Designing a minibinder against a radical SAM protein

The surface covered in this study belonged to a radical SAM protein from Methanomethylovorans sp. and consisted of strands bordered by loops and helices. An 80-residue minibinder lay across it. All structures and binding outcomes below were computed, and none was measured.

Target sequence, possibly one domain of the protein: MRLINIAETEGQIRMEFAGCNMKCPYCVHIHQLFTDVLLDKALEFARSSAMKTIYLGGAEPTLQKELLPLLEGLHDAGKQVLLKSNGMKPDVIEQSLPFVHGIVLEIKAPLDDVDGLMELTGMSRERTEKYIDLLKQSLAIAKQKWLRVWLRVIPEFVNKDSIYRILPDVEGADEMMLYQFMSKTDFDRPFLGHVGPTPSWEELEELGIIAMEKIPKVILLGEKGRIVLGK

Starting binder: MTLTFDLRGRRIPLDLSGRLRRVGDIVTRTATHDGIEYSVTQSLYRQSPDTVTVTAFWGDDYDRREISRADYDRYLAAAR

Structure prediction before any mutation:
Amino acid sequence: MRLINIAETEGQIRMEFAGCNMKCPYCVHIHQLFTDVLLDKALEFARSSAMKTIYLGGAEPTLQKELLPLLEGLHDAGKQVLLKSNGMKPDVIEQSLPFVHGIVLEIKAPLDDVDGLMELTGMSRERTEKYIDLLKQSLAIAKQKWLRVWLRVIPEFVNKDSIYRILPDVEGADEMMLYQFMSKTDFDRPFLGHVGPTPSWEELEELGIIAMEKIPKVILLGEKGRIVLGK
Amino acid sequence: MTLTFDLRGRRIPLDLSGRLRRVGDIVTRTATHDGIEYSVTQSLYRQSPDTVTVTAFWGDDYDRREISRADYDRYLAAAR
């Protein structure tokens, strides 16, 4: 398996995989160094940890050929697994359900915003339209388990007007996480000229309040840390 | 005694007194600073022998940079 990182952090194991089926212009994974880790070594690490929760993330875990054997081994070791995905592999997500506690799906923009999703994913129109269909399938499948959706709030794509177009497709999720976009100032070019946290924290809060009309738990993450809205 | 580096225009001090973990060639230490979790991973790739990787975790996302291996080794020697 191609790993960028494996760490124990604040009550959970995090495994971060290399490789993605998208070319998002803001992605920090595109040039990440990785190593090949044997399945048995990853499982040995998990079994040796007192932590009960494992987060499978990084770029795109559903591309790993050994994902299902890994999930089965983690499940058999008594671990509660969260599987992060961009949703382009609904068949892999469905096969994962018996072995996971929950699914985490990224929602980049309204699913009717083909041009926006092309810009955010770096994909052709044809692949973007296929991605939208696959993501809708993944959402329907993932709603059979505990589901978190998370949004990187880039104001050109996720704002007070567009959030209302997003909510119908994600209704039924248990949680929504809204990430204030925090541009990578260590890179040569900030995405769309954003050099600092955006949108404002107040605008992020407003989006969260709107999202609570459909989602029972909303979490804001950004310059003021991690804030849980409502109940 | 902290390991200090710049991330997103801010100076970050980490106390890496937490557990050392190893998986194959991955060697990792962790810390929390201002409610953000960090890992410092020794360079896993022989093509980058002069750096270590710092990861800041942001819920379902993260930020990452390379820092000087020499600075990390000095920190570890001093922290013992």
């Amino acid at each position: 398996m191609r790993l960028i990182n494996i760490a124990e952090t604040e009550g959970q194991i995090r495994m971060e995989f290399a490789g993605c089926n998208m070319k998002c212009p803001y992605c920090v994974h595109i040039h990440q160094l990785f190593t090949d880790v044997l399945l048995d070594k990853a499982l040995e690490f998990a079994r040796s940890s007192a932590m009960k929760t494992i987060y499978l993330g990084g770029a795109e875990p559903t591309l790993q050929k050994e994902l299902l054997p890994l999930l089965e081994g983690l499940h058999d070791a008594g671990k509660q697994v969260l599987l992060k995905s961009n949703g382009m592999k609904p068949d892999v997500i469905e096969q994962s359900l018996p072995f996971v506690h929950g699914i985490v799906l990224e929602i980049k923009a309204p699913l009717d915003d083909v041009d926006g999703l092309m810009e955010l994913t770096g994909m052709s129109r044809e692949r973007t339209e296929k991605y939208i269909d696959l993501l809708k399938q993944s959402l329907a499948i993932a709603k059979q388990k505990w589901l978190r959706v998370w949004l990187r709030v880039i104001p050109e794509f996720v704002n007070k007007d567009s959030i209302y177009r997003i909510l119908p497709d994600v209704e039924g999720a248990d949680e929504m996480m809204l990430y204030q976009f925090m541009s990578k100032t260590d890179f040569d070019r900030p995405f769309l000229g954003h050099v600092g946290p955006t949108p404002s924290w107040e605008e992020l809060e407003e989006l969260g309040i709107i999202a609570m009309e459909k989602i029972p738990k909303v979490i804001l993450l950004g310059e003021k840390g991690r804030i849980v809205l409502g109940k | 005694m902290t390991l200090t580096f710049d991330l997103r225009g801010r100076r970050i001090p980490l106390d890496l007194s937490g557990r050392l973990r190893r998986v194959g060639d991955i060697v990792t230490r962790t810390a929390t600073h201002d409610g953000i979790e960090y890992s410092v991973t020794q360079s896993l790739y022989r093509q980058s022998p002069d750096t270590v990787t710092v990861t800041a975790f942001w819920g379902d996302d993260y930020d990452r940079r390379e820092i000087s291996r020499a600075d990390y080794d000095r920190y570890l020697a001093a922290a013992r």

Each step altered the running best, initially the starting binder, and was compared with it. Changes always refer to the binder, and target residues are identified as such.

Step 1. R8E and D63E were made together. R8, in a loop, lay against target M182 and near the like charge of target K184, which D63 also touched. Predicted engagement was reduced, and the pair was dropped. The variant could not be placed reliably, so neither change could be singled out.

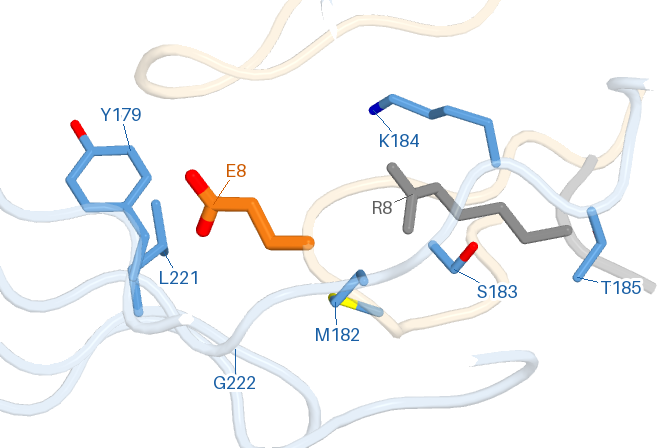
R8E overlaid on the earlier pose near target M182 and K184, with the old side chain gray, the new one orange and target residues blue. Here and below, any dashes link polar atoms that lie close in one sampled model; the text counts only contacts that most of the models share.

Step 2. T30D altered a strand residue that only grazed target A7, E8 and T9. The variant was predicted to bind far less tightly and was discarded. No dependable pose emerged. Aspartate may have been repelled by target E8, and it also suits a strand less well than threonine.

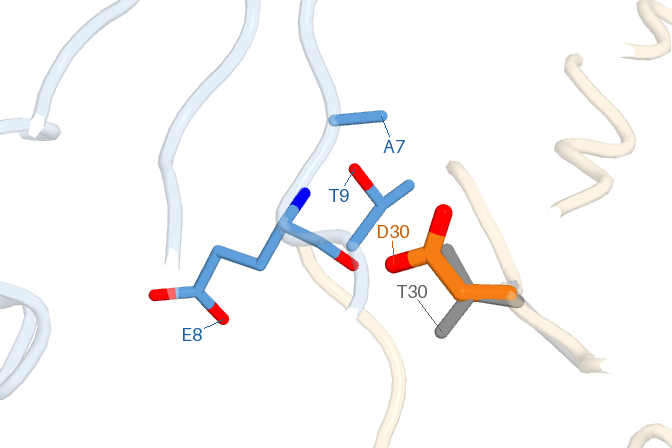
T30D overlaid on the earlier pose beside target A7, E8 and T9.

Step 3. D61E lengthened an acid that rested on target W150 and Y179 and formed a salt bridge with target R152. The model left affinity about where it was, and D61 stayed. Glutamate made the same contacts, suggesting that the site could accommodate either length.

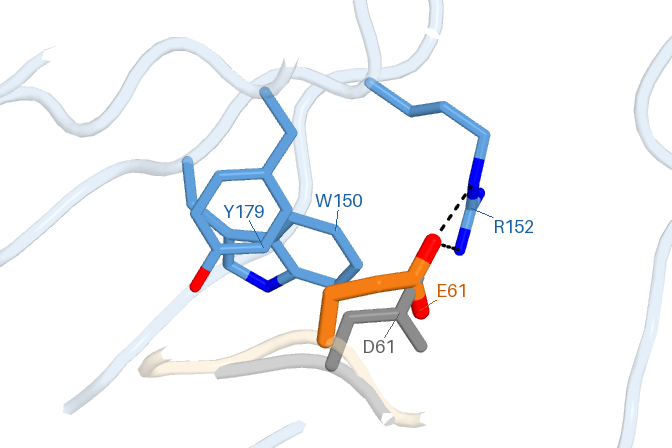
D61E with target W150, R152 and Y179.

Step 4. Y45M and F57W replaced two aromatic residues. Y45 touched target L33 and F34, while F57 touched target T9 and R14. Computed engagement fell, and neither change was kept. The binder's placement became uncertain, leaving open whether the lost ring at 45 or the larger one at 57 was responsible.

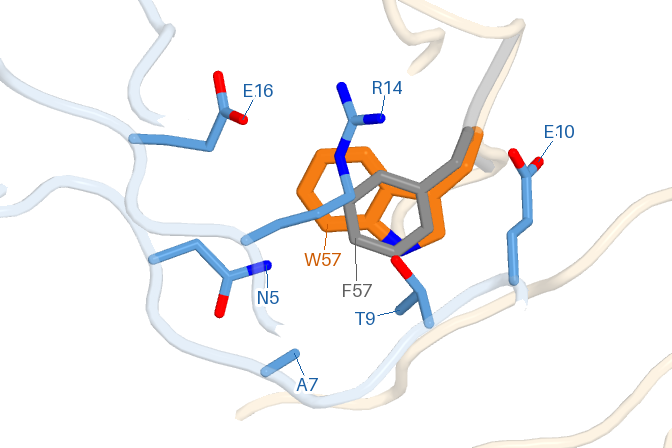
F57W near target N5, T9, R14 and E16.

Step 5. R64T shortened a strand residue that paired with target E16 and leaned on target Q32. The variant was expected to bind about as tightly as the running best, which was retained. Threonine hydrogen-bonded to target Q32, and contacts elsewhere rearranged. The arginine's salt bridge appeared dispensable in this setting.

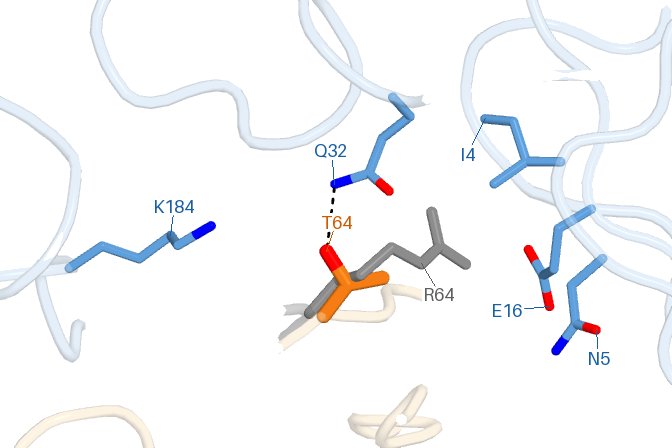
R64T with target E16 and Q32.

Step 6. R21L put a hydrophobic side chain where arginine had bridged to target E8 and rested against target F45. Modelled affinity was lower, so R21 stayed. There was no trustworthy pose to inspect, but leucine could offer only nonpolar contact, and losing the charge pair was a likely cost.

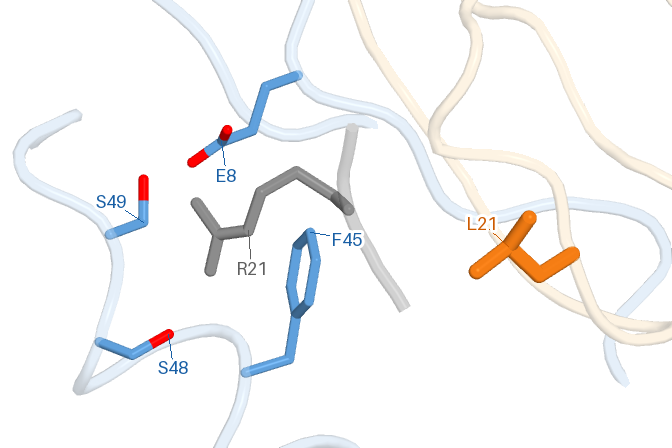
R21L overlaid on the earlier pose near target E8 and F45.

Step 7. F57Y and W58Y changed neighboring rings. F57 contacted target T9 and R14, and W58 covered target M182, L221 and G222. Predicted engagement was comparable to the running best, and the pair was not adopted. Y57 hydrogen-bonded to target N5 and E16, while Y58 moved against target Y179. New polar contacts may have offset lost packing.

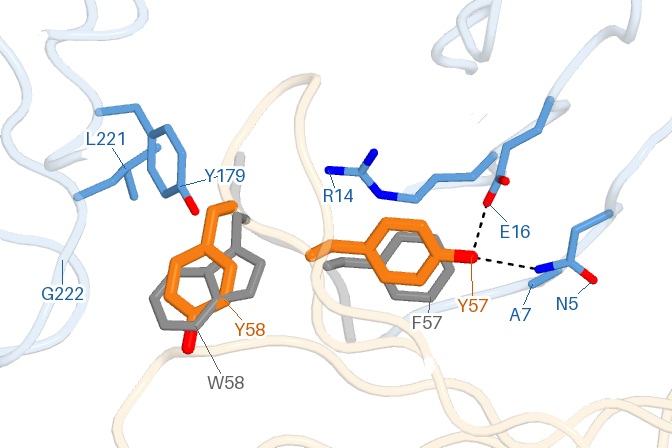
F57Y and W58Y with target N5, R14, E16, Y179 and L221.

Step 8. L7Y, V23Y and D60I came together. L7 brushed target D186, and V23 sat against target I6 and F45. D60 hydrogen-bonded to target Y55 and Y179 and paired with target R148. The variant was predicted to bind less tightly and was set aside. No pose was convincing. Isoleucine could not have made the aspartate's side-chain bonds, although either new tyrosine might also have interfered.

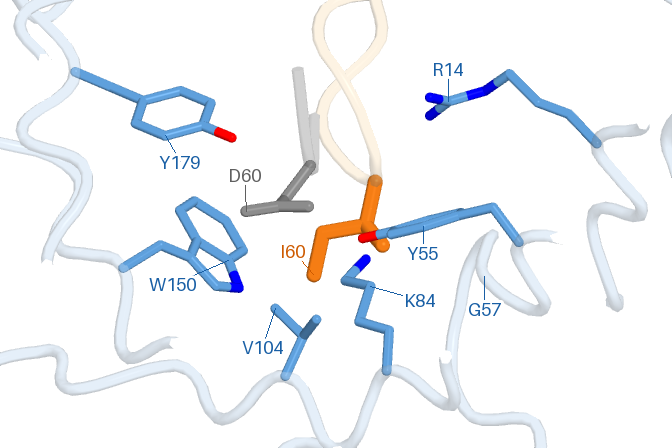
D60I overlaid on the earlier pose among target Y55, K84, W150 and Y179.

Step 9. G59H added a side chain to a loop residue whose backbone hydrogen-bonded to target R14. The model suggested higher affinity, and this variant became the running best. Histidine hydrogen-bonded to target E10 and lay against both it and target L221, and the whole binder shifted. A ring capable of polar bonding probably suited this mixed acidic and hydrophobic patch.

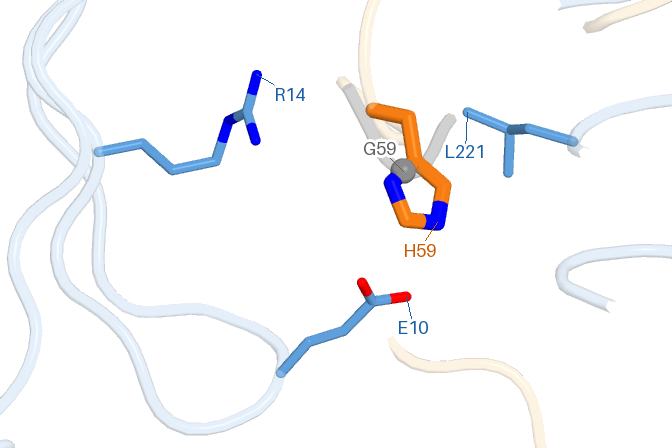
G59H with target E10, R14 and L221, the old binder overlaid on the new pose.

Step 10. R21M and R22K altered adjacent strand positions. R21 now bridged to target E8 and hydrogen-bonded to target S48 and the backbone of target F45, which R22 scarcely reached. Predicted engagement was greatly reduced, and both changes were rejected. The complex could not be modelled with confidence. Together with step 6, this pointed to a need for the charge at 21, though R22K was never tested alone.

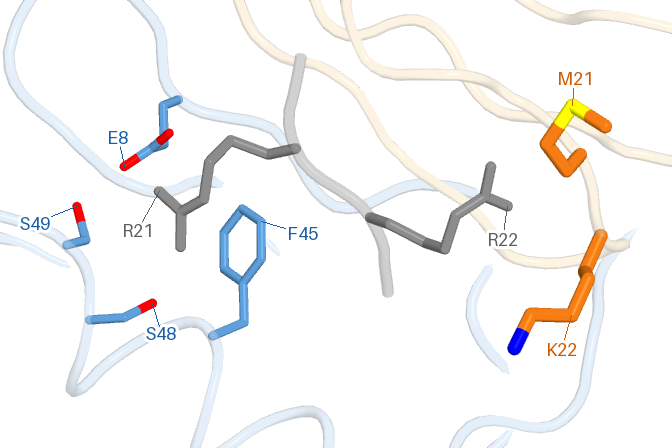
R21M and R22K overlaid on the earlier pose near target E8, F45 and S48.

Step 11. I26M, I36F and D60E were combined. I26 touched target N5, I6 and T35, while I36 had no lasting contact. D60 now paired with target R14 and K84, touched target W150 and lay near the like charge of target E16. The variant was predicted to bind far more tightly, and all three changes were carried forward. M26 extended its contacts to target L3 and I4, and F36 met target K224 and G225. E60 kept the bridge to target K84 and added contact with target Y179. Greater reach may have helped, but the credit could not be divided.

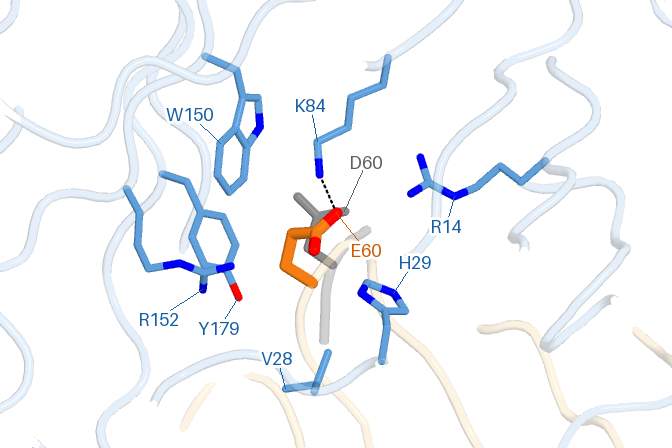
D60E among target R14, K84, W150 and Y179.

Step 12. Q42F and Y62R followed. Q42 made no persistent contact, whereas Y62 lay against target V28 and Q32 and bonded through its backbone to target K184. Modelled affinity rose, giving a new running best with both changes. R62 formed a salt bridge with target E16 while touching target V28 and F187. F42 stayed clear of the target, making the new charge pair the likelier explanation, although an indirect effect of F42 remained possible.

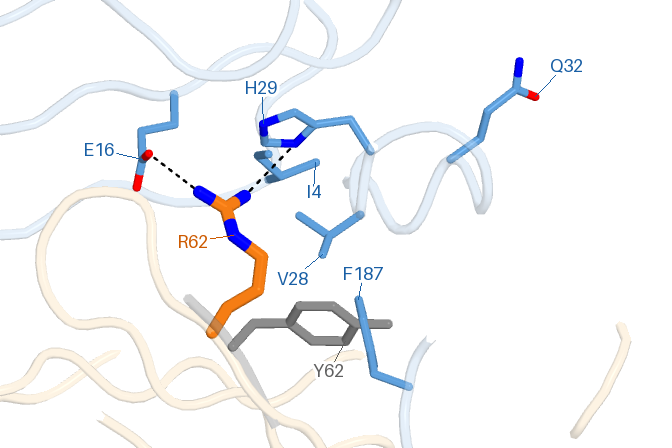
Y62R with target E16, V28, Q32 and F187.

Step 13. F36I and W58F reduced two side chains. F36 rested on target G225, and W58 hydrogen-bonded to target E10 while covering target L221, G222 and G225. Computed engagement was comparable, so the running best stood. I36 only skimmed target G225, and F58 kept contact with that residue alone. Neither large ring seemed essential, though gains elsewhere may have compensated.

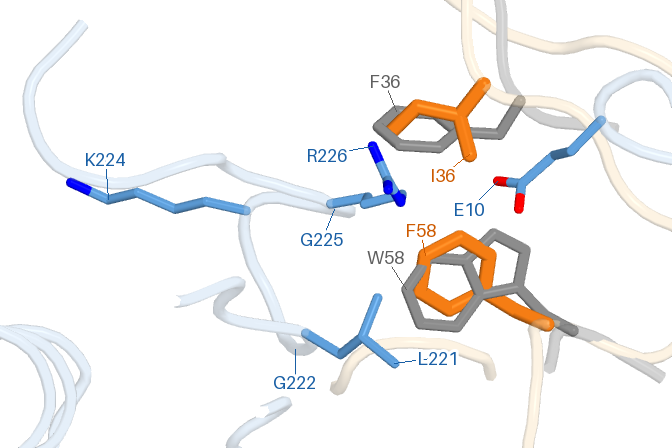
W58F and F36I beside target E10, L221, G222 and G225.

Step 14. E37R and R62L altered two charged strand residues. E37 touched target T9 and hydrogen-bonded to the backbone of target E10, and R62 paired with target E16. The variant was expected to bind less tightly and was not kept. R37 touched target E10 without that hydrogen bond. L62 met target V28, H29 and Q32 but could form no salt bridge. Either lost polar interaction might have explained the decline.

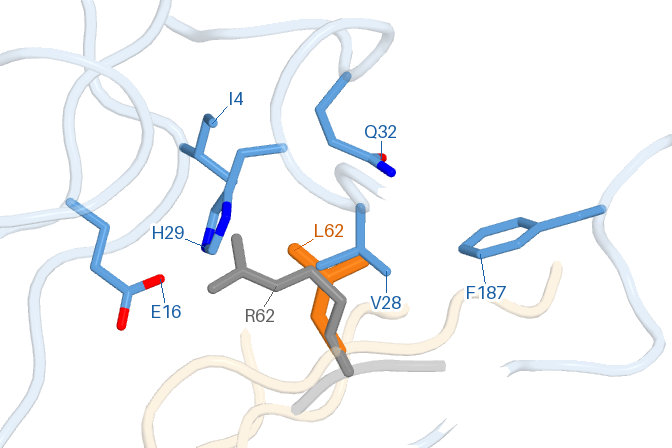
R62L with target E16, V28, H29 and Q32.

Step 15. M26S shortened the side chain that spanned target L3 through I6 and T35. The model suggested lower affinity, and methionine was retained. Serine hydrogen-bonded to target T35 but gave up the broad contact along the target strand. A small polar group apparently could not replace that packing.

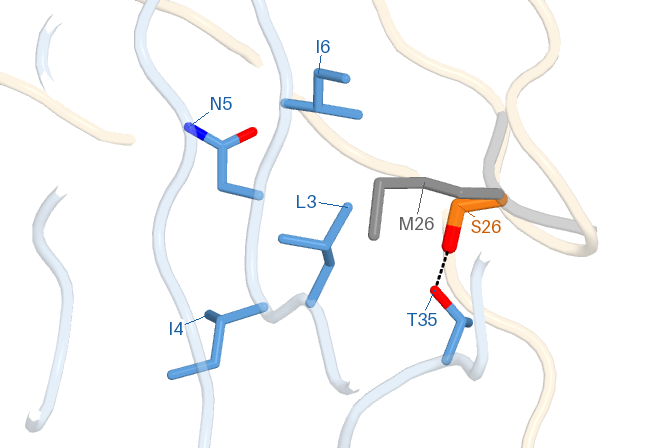
M26S with target L3, I4, N5, I6 and T35.

Step 16. R10L, R11V and M26F were made together. R10 hydrogen-bonded to the backbone of target E223, R11 had no stable partner, and M26 covered target L3 through I6 and T35. Predicted engagement was reduced, and the changes were dropped. F26 kept methionine's contacts and added target V37, but L10 and V11 made no lasting ones, and binder R8 also let go of target E223. Release of that loop may have mattered, so phenylalanine itself could not be blamed.

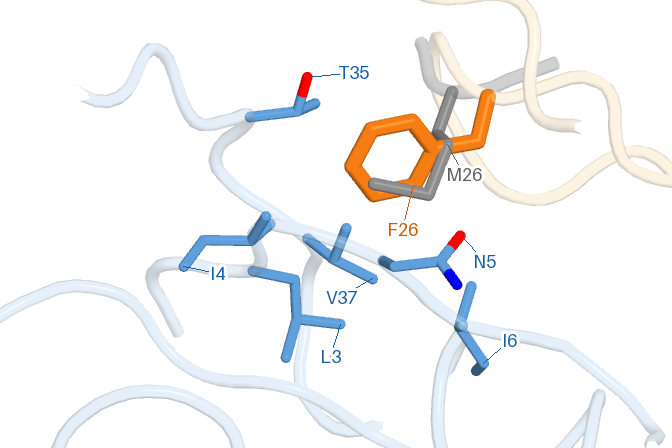
M26F with target L3, I4, N5, I6, T35 and V37.

Step 17. D6H, F36Y and S43T came next. D6 bonded through its backbone to target K184, F36 touched target G225, and S43 had no regular contact. The variant was predicted to bind about as tightly, and the running best was unchanged. H6 and Y36 preserved the old contacts, while T43 grazed target L33 and F34. A backbone bond and a ring contact could evidently survive these substitutions.

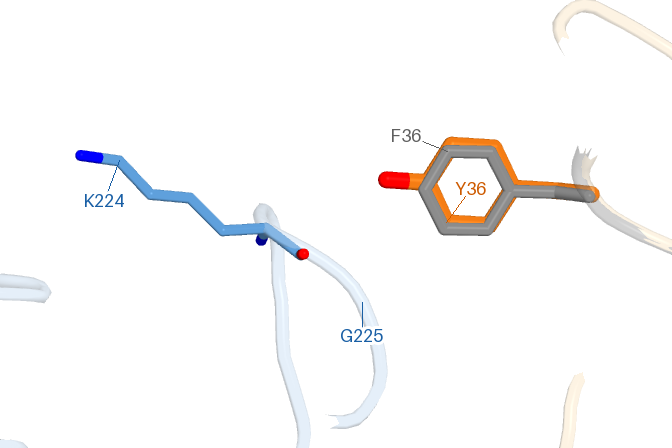
F36Y beside target K224 and G225.

Step 18. R8E and E37D reversed one charge and shortened an acid. R8 lay against target E223 and hydrogen-bonded to its backbone, while E37 engaged target T9 and the backbone of target E10. Modelled affinity was far lower, and the pair was rejected. D37 kept its contacts, but E8 of the binder turned toward target Y179 and M182. Losing the arginine beside an acidic loop was the likelier cause, consistent with step 1, although R8E was never isolated.

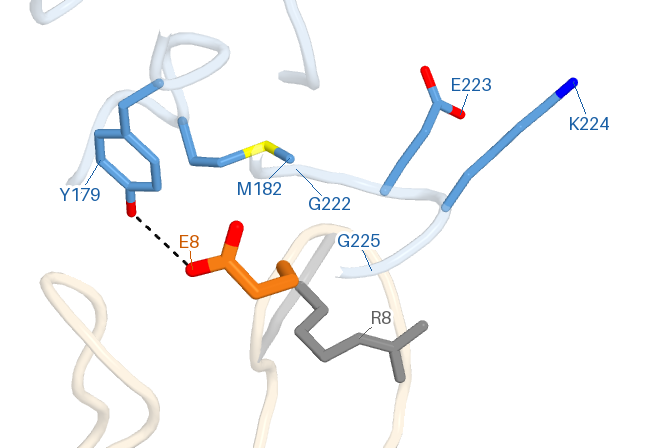
R8E with target Y179, M182 and E223.

The best design overall came from step 12 and carried I26M, I36F, Q42F, G59H, D60E and Y62R. It was predicted to bind far better than the starting binder, with a confidently modelled interface.

Final binder: MTLTFDLRGRRIPLDLSGRLRRVGDMVTRTATHDGFEYSVTFSLYRQSPDTVTVTAFWHEDRDRREISRADYDRYLAAAR

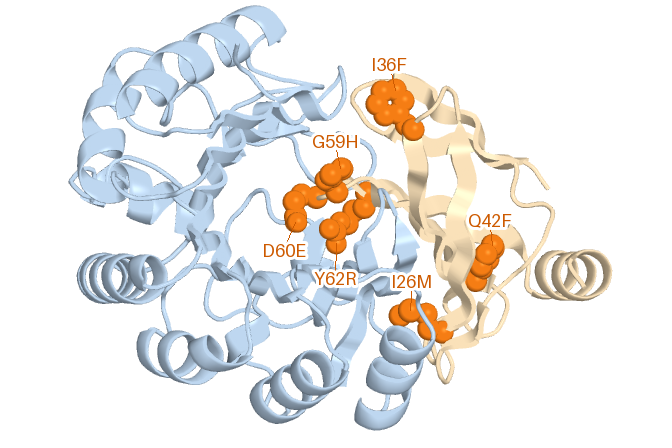
The final complex, with the target pale blue, the binder pale orange and side chains that differ from the start shown as orange spheres.

For this target, the predictions favored hydrophobic packing accompanied by well-placed charges. At binder position 26 they favored a long nonpolar side chain across target L3 through I6, and at 59 a histidine between target E10 and L221. These were the preferences best supported by single changes, along with arginine at 21 opposite target E8. Combined changes also pointed to an acid at 60 near target R14 and K84, arginine at 62 facing target E16, and arginines at 8 and 10 holding the backbone of target E223. Positions 36, 58, 61 and 64 appeared more tolerant of the replacements tried. The predictions argued against aspartate at 30, serine at 26, an acid at 8, and trading the charged residues at 21, 60 or 62 for hydrophobic ones.